# Side-chain choices for a minibinder against a YfbU family protein

A lone tryptophan, set in a loop, is the most distinctive residue of this site on a YfbU family protein from Flavobacteriales. The site also takes in a helical stretch bearing histidine and arginine, and a patch rich in aspartate and tyrosine.

Target sequence: MIPETLTITERQILVSQFKILSTIGFNNDYETKIEILENGYTEQYFEVFDIATEEVPIEICEETTQILHMFRRIAETTELLSEEEKQSLDLEKIKFEGFDANHDAHYHYMTFLVNTMNQWQEYKRTYLNSHSRFPMLKYRKMLEYQYYLLDCDQYDLNKEDLKCMIELLSSSKKIVSLEV

The starting binder, a helical protein of 94 residues: MTEEEADKLFRKLVEKLRAGNVEDLQELTRYPMKRQQRAIDAGGDEYASAVIAYPYLELALAAADRHSRGEISRDEVIEALRQIARELIAALRQ

Predicted complex (target, then binder):
Amino acid sequence: MIPETLTITERQILVSQFKILSTIGFNNDYETKIEILENGYTEQYFEVFDIATEEVPIEICEETTQILHMFRRIAETTELLSEEEKQSLDLEKIKFEGFDANHDAHYHYMTFLVNTMNQWQEYKRTYLNSHSRFPMLKYRKMLEYQYYLLDCDQYDLNKEDLKCMIELLSSSKKIVSLEV
Amino acid sequence: MTEEEADKLFRKLVEKLRAGNVEDLQELTRYPMKRQQRAIDAGGDEYASAVIAYPYLELALAAADRHSRGEISRDEVIEALRQIARELIAALRQ
Repeated sequence: MIPETLTITERQILVSQFKILSTIGFNNDYETKIEILENGYTEQYFEVFDIATEEVPIEICEETTQILHMFRRIAETTELLSEEEKQSLDLEKIKFEGFDANHDAHYHYMTFLVNTMNQWQEYKRTYLNSHSRFPMLKYRKMLEYQYYLLDCDQYDLNKEDLKCMIELLSSSKKIVSLEV
Repeated sequence: MTEEEADKLFRKLVEKLRAGNVEDLQELTRYPMKRQQRAIDAGGDEYASAVIAYPYLELALAAADRHSRGEISRDEVIEALRQIARELIAALRQ
């Protein structure tokens, strides 16, 4: 959370630091931040702090990369299918649809991984701000099936696994009901 | 974690690394680590093997992370993974 108040010492330290940065920066506007801090305009403290007010939990970061990995595995398996096999499956149901930039921290973390860290480059032109209402609900269902496969030491997907994922998304039943 | 599971996992990790899929290496290591942690927390039949396996999986993930940062080469990671696998399998046999 952005601090509601700062001590005089904290304000003085930040003012001194911004004054130093303003003398060595080429295109920075620290004057506004300095004025806010020097006068203690507490309503404007959000203008002083350029750091995100909330951390992204590690669980969300890990879920993001697990989803990207899952769709990479789906794509790898799909590429090995014949055209007849591809046509026999409703592959649009298990297509990556992006994340909701307004509700999913996953969107911003994916954007950072792809654009800044140059990872997951197959998503660079296709990562989307999803218009689907709750894409995470679908992805978590699919992840449950992937975790089931990993618990069985199955590290690659096959055609039947793709079919099971498609059927899972067409049903409201839990993953456990798909076991034989 | 069983010997067969460890062998299968580490063969897959080396395969992914040779194909240049560093992200896959990290993701495929993290899930088995979480699985061992759950087995340790549960304290059941898999407790002893999970306590044995967990530190080896930590070493594998650390090697993957160092490689992704450019600190060690692909060949160095492959050798590390193979040595980790041999030691883990030997430990699980006891």

All structures and binding outcomes here are computed predictions, and none comes from an experiment. Each candidate makes one substitution in the parent, meaning the best design so far, and is compared with that parent.

## Around the target's Trp120 and Asp153

The first candidate changes the binder's glutamate 27 to valine, in helix 2, and it ranks higher. The starting design has no reliable placement on the target, whereas this one settles with Val27 against the target's Thr65, His69 and Trp120. A compact hydrophobic side chain probably suits these ring surfaces better than a carboxylate, which is costly to take out of water. Val27 is carried forward.

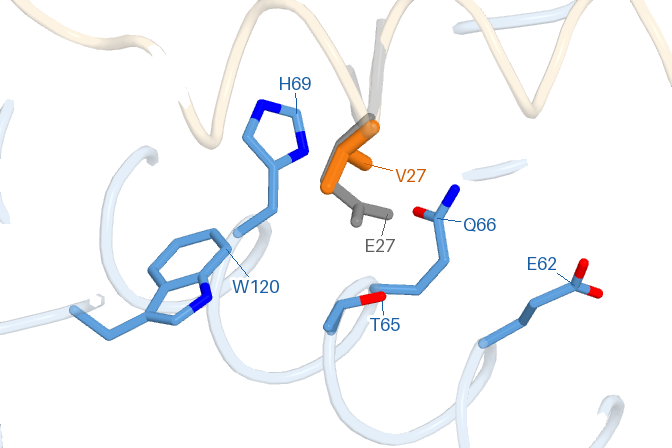
Glutamate 27 to valine, with the old side chain in gray, the new one in orange, and the target's Glu62, Thr65, Gln66, His69 and Trp120 in blue. Here and below, any dashes link polar atoms that lie close in one sampled model; the description keeps to bonds found in a majority of the models.

In binder helix 1, lysine 8 to leucine is predicted to be harmless, with no real gain either. The lysine rests against the target's Asp153 and hydrogen-bonds to its backbone, while the leucine leans on the target's Tyr155 instead. One kind of contact seems to make up for the other, and the parent keeps Lys8.

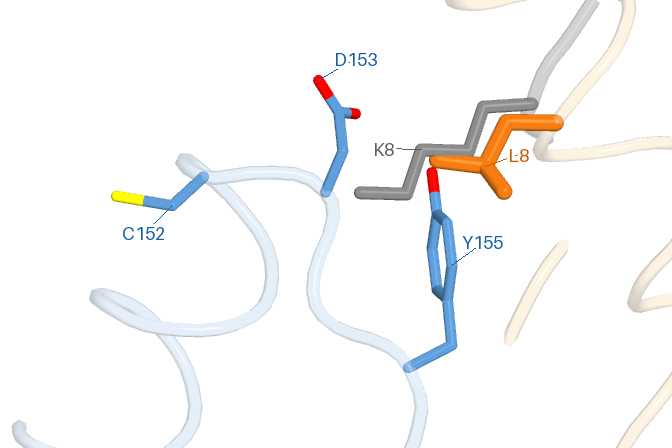
Lysine 8 to leucine, beside the target's Cys152, Asp153 and Tyr155.

Changing glutamate 23 to lysine, in binder helix 2, is predicted to diminish binding sharply. Glu23 forms a salt bridge with the target's Arg72, lies against Gln119 and Trp120, and hydrogen-bonds to the Trp120 backbone. With lysine, the binder has no dependable docked position, plausibly because a positive charge now faces the arginine and cannot accept that hydrogen bond.

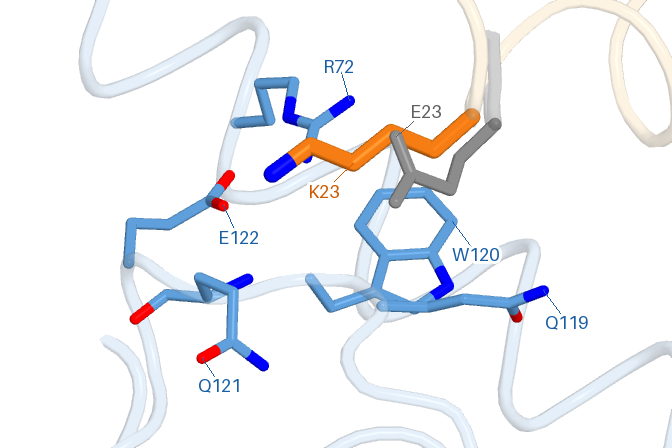
Glutamate 23 to lysine, with the variant laid onto the parent's pose near the target's Arg72, Gln119, Trp120, Gln121 and Glu122.

Farther along helix 2, arginine 35 to lysine leaves predicted affinity about the same. The arginine makes salt bridges to the target's Asp151 and Asp153, and hydrogen bonds to the backbone of Leu150 and Asp151. Lysine keeps only the bond to the Asp151 backbone, which suggests that the other contacts add little. The parent is unchanged.

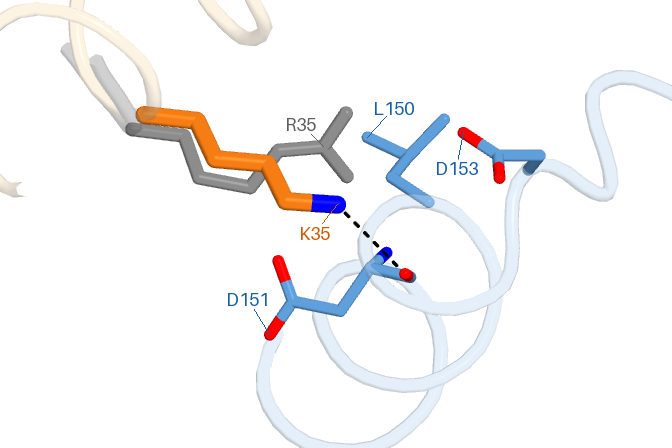
Arginine 35 to lysine, with the target's Leu150, Asp151 and Asp153.

With the binder's glutamate 23 changed to methionine, the modelled interaction gets much weaker. No convincing complex emerges, so there are no new contacts to inspect. Methionine is uncharged and long enough, in principle, to reach the target's Trp120, so repulsion from Arg72 cannot be the whole story at this position. Loss of the glutamate's polar contacts fits both replacements.

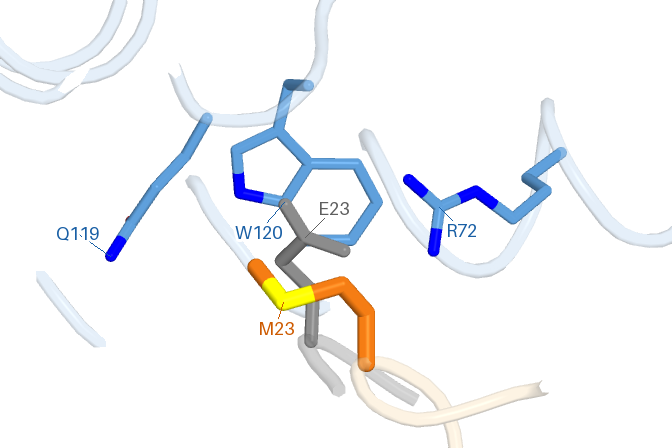
Glutamate 23 to methionine, near the target's Arg72, Gln119 and Trp120.

The candidate that takes the binder's lysine 8 to aspartate ranks far lower. Where the lysine hydrogen-bonds to the backbone of the target's Asp153, this variant cannot be placed with any certainty. Since leucine is tolerated, losing the positive charge is an unlikely cause. More probably, the new carboxylate is repelled by the target's acidic loop.

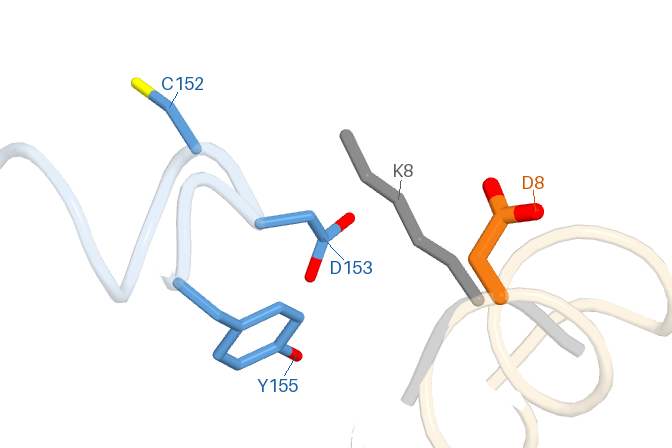
Lysine 8 to aspartate, alongside the target's Cys152, Asp153 and Tyr155.

Switching the binder's glutamate 23 to asparagine is predicted to be very harmful. Again the binder finds no well-defined seat. Asparagine can form hydrogen bonds, but it is shorter and neutral. Taken together, the replacements suggest that this position needs both a negative charge for the target's Arg72 and enough reach for the Trp120 backbone. Glu23 stays.

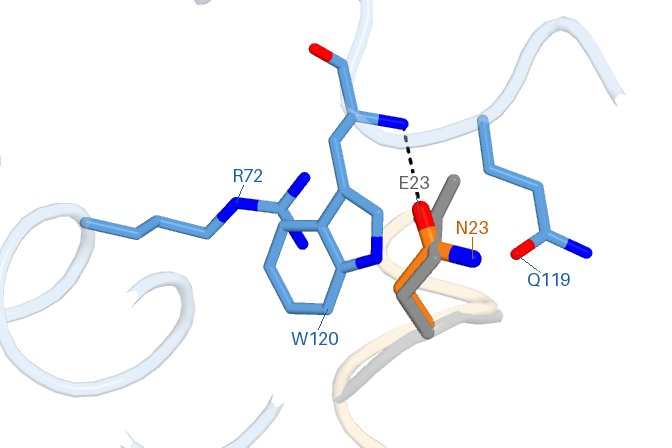
Glutamate 23 to asparagine, shown with the target's Arg72, Gln119 and Trp120.

## Helix 1 and the target's charged residues

Near the start of binder helix 1, glutamate 5 to glutamine is predicted to boost binding. The glutamate sits close to the like charge of the target's Asp153, whereas glutamine touches that aspartate and hydrogen-bonds to it. The binder's Arg35 also gains contact with the target's Asp151. An amide of nearly the same shape appears to turn repulsion into attraction, and Gln5 joins the parent.

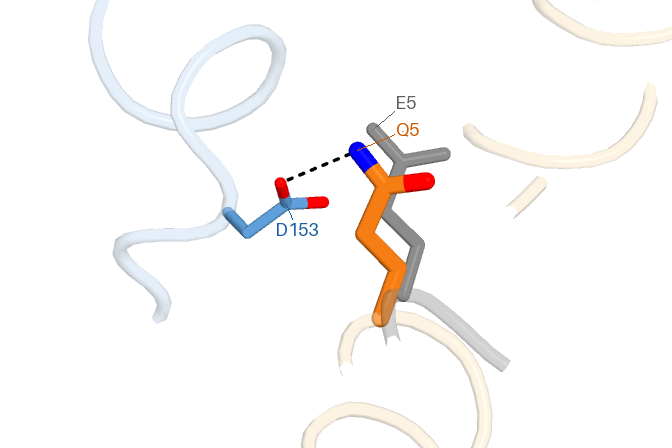
Glutamate 5 to glutamine, next to the target's Asp153.

Later in the same helix comes lysine 16 to phenylalanine, and predicted affinity is higher. The lysine's salt bridges to the target's Glu76 and Asp156 give way to an aromatic ring lying against Arg73. Nearby, the binder's Asn21 gains a hydrogen bond to the target's Arg72. The binder's Asp24 now hydrogen-bonds to His69, touches Arg72 and is no longer near the like charge of Glu76, although its Lys8 loses contact with the target's Tyr155. The benefit may come from the ring, from this resettling, or from both. Phe16 is kept.

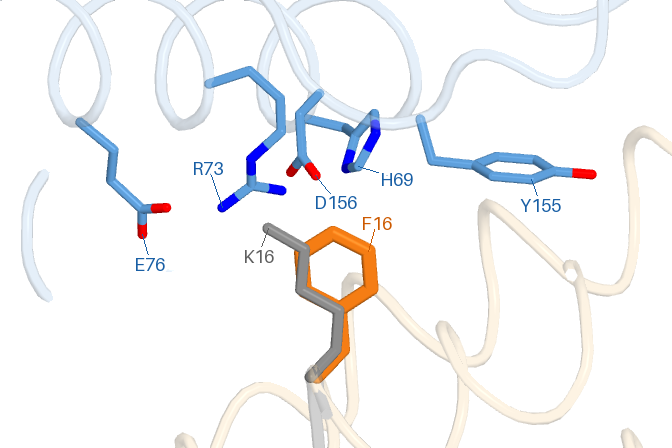
Lysine 16 to phenylalanine, among the target's His69, Arg73, Glu76, Tyr155 and Asp156.

## The helix 2 face and the scaffold behind it

Changing the binder's tyrosine 31 to valine makes the modelled interaction far weaker. The tyrosine spreads over the target's Tyr147, Leu150 and Asp151, with hydrogen bonds to Asp151 and the Tyr147 backbone. Valine reaches only Leu150. The binder's Leu28 also loses the target's Tyr155, and a new touch between its Asn21 and the target's Arg72 apparently does not compensate.

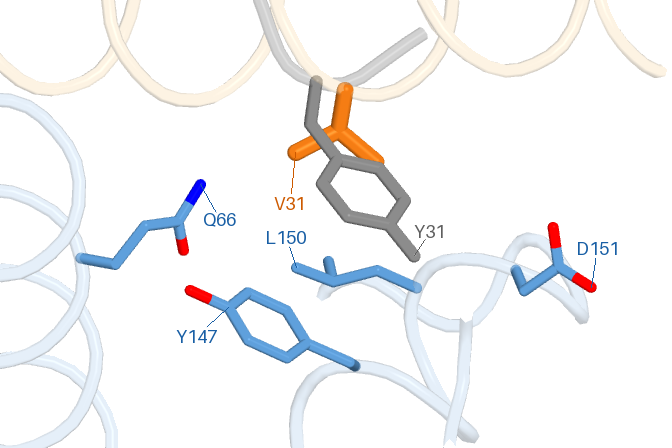
Tyrosine 31 to valine, with the target's Gln66, Tyr147, Leu150 and Asp151.

At the same position, tyrosine 31 to alanine ranks far below the parent too. Alanine merely grazes the target's Leu150, though the binder's Glu23 and Arg30 pick up contacts with the target's Arg72 and Glu62, respectively. Both small replacements remove the ring and the hydroxyl together, so their separate contributions cannot be told apart. Tyr31 remains.

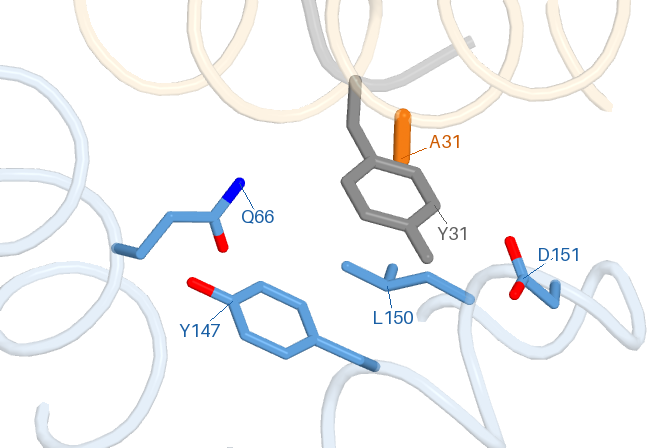
Tyrosine 31 to alanine, facing the target's Gln66, Tyr147, Leu150 and Asp151.

In binder helix 4, valine 77 to alanine is predicted to be helpful. Neither side chain keeps up any contact with the target. Elsewhere, the binder's Phe16 gains the target's His69 and its Asp24 gains Trp120, while its Asn21 loses the hydrogen bond to Arg72 and its Leu28 leaves His69. A subtle shift in the binder's helices is possible, but the contacts do not clearly explain the result. Ala77 is carried forward.

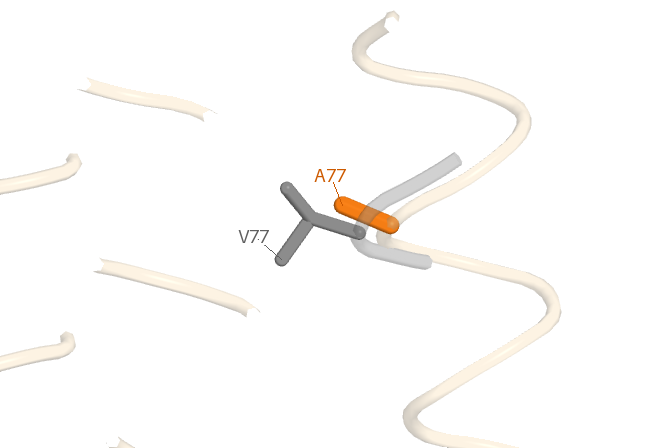
Valine 77 to alanine, with no target residue close enough to be drawn.

Back in helix 2, arginine 35 to tyrosine ranks about level with the parent. The arginine's salt bridges and backbone hydrogen bonds around the target's Leu150, Asp151 and Asp153 all disappear, and tyrosine makes no lasting contact in their place. As with lysine here, a well-connected residue seems dispensable, perhaps because water competes well for these polar groups. The parent retains Arg35.

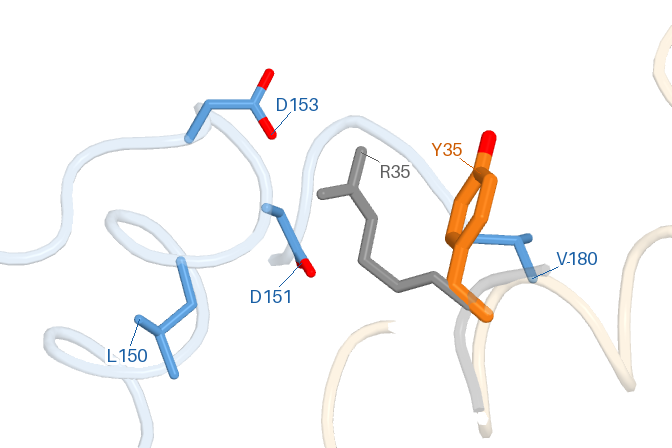
Arginine 35 to tyrosine, with the target's Leu150, Asp151, Asp153 and Val180.

For aspartate 24 to leucine, also in binder helix 2, predicted affinity is much lower. Both side chains fit against the target's His69, Arg72 and Trp120, but only aspartate adds salt bridges to Arg72 and Arg73 and a hydrogen bond to His69. Among other shifts, the binder's Leu28 gains the target's His69 and Leu150 while its Phe16 loses His69. Filling the space is apparently not enough in so basic a spot, and Asp24 stays.

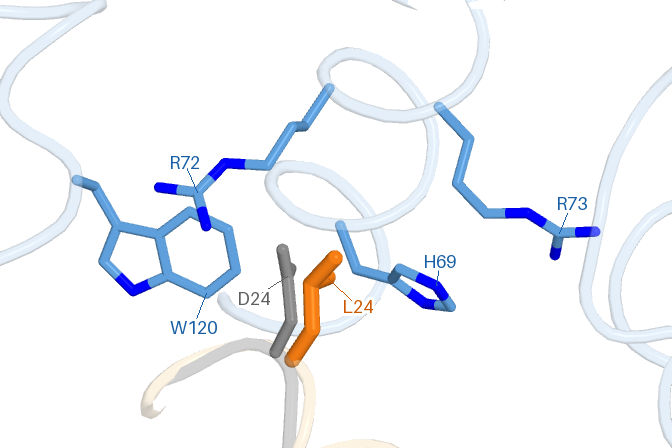
Aspartate 24 to leucine, among the target's His69, Arg72, Arg73 and Trp120.

With the binder's proline 32 changed to serine, the modelled interaction gets stronger. Neither residue engages the target consistently, but the binder's nearby Lys34 now rests against the target's Glu62. Proline lacks the backbone NH needed for regular helical hydrogen bonding, so removing it may relax helix 2 right beside Tyr31. Ser32 is kept.

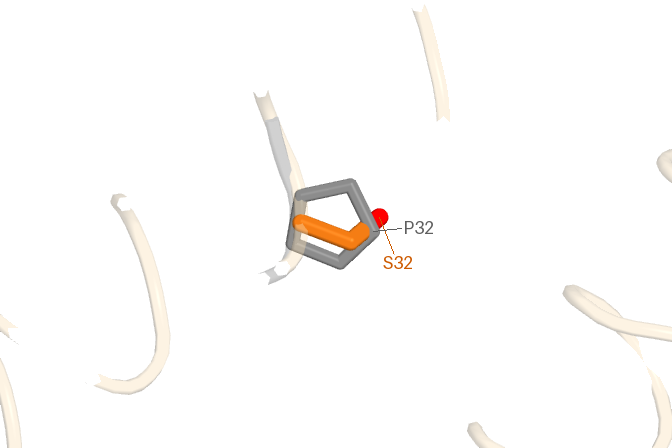
Proline 32 to serine, with no target residue near enough to appear.

## What the target wants across the interface

The best design of the series carries Gln5, Phe16, Val27, Ser32 and Ala77. It ranks far higher than the starting design, and its interface is predicted with confidence.

Its sequence: MTEEQADKLFRKLVEFLRAGNVEDLQVLTRYSMKRQQRAIDAGGDEYASAVIAYPYLELALAAADRHSRGEISRDEAIEALRQIARELIAALRQ

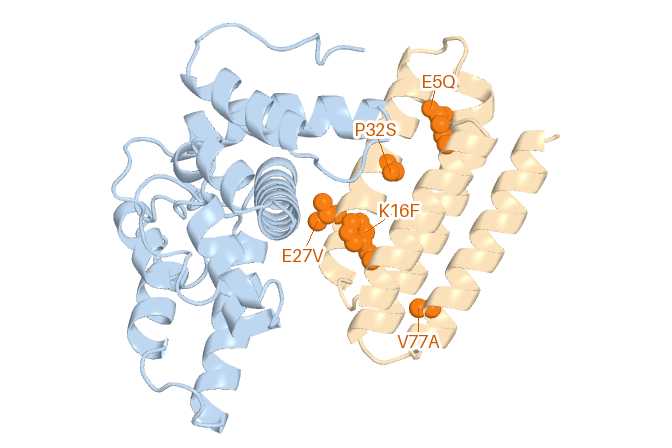
The whole final complex, with the target in pale blue, the binder in pale orange and the side chains that differ from the start as orange spheres.

The predictions favor a binder whose helix 2 carries the interface. Glu23 and Asp24 supply carboxylates for the target's basic patch at Arg72 and Arg73. A compact hydrophobic residue at binder position 27 sits against the target's Thr65, His69 and Trp120, and Tyr31 offers a large, hydrogen-bonding side chain to the target's Tyr147, Leu150 and Asp151.

On binder helix 1, they favor a neutral amide at position 5, opposite the target's Asp153, and an aromatic ring at position 16, against the target's His69 and Arg73. Binder position 8 accepts lysine or leucine, and position 35 accepts arginine, lysine or tyrosine. Away from direct contact, serine is preferred to proline at position 32, and alanine to valine at position 77.

The choices predicted to be harmful are acidic side chains at binder positions 5, 8 or 27, loss of the carboxylate at 23 or 24, and a small residue at 31.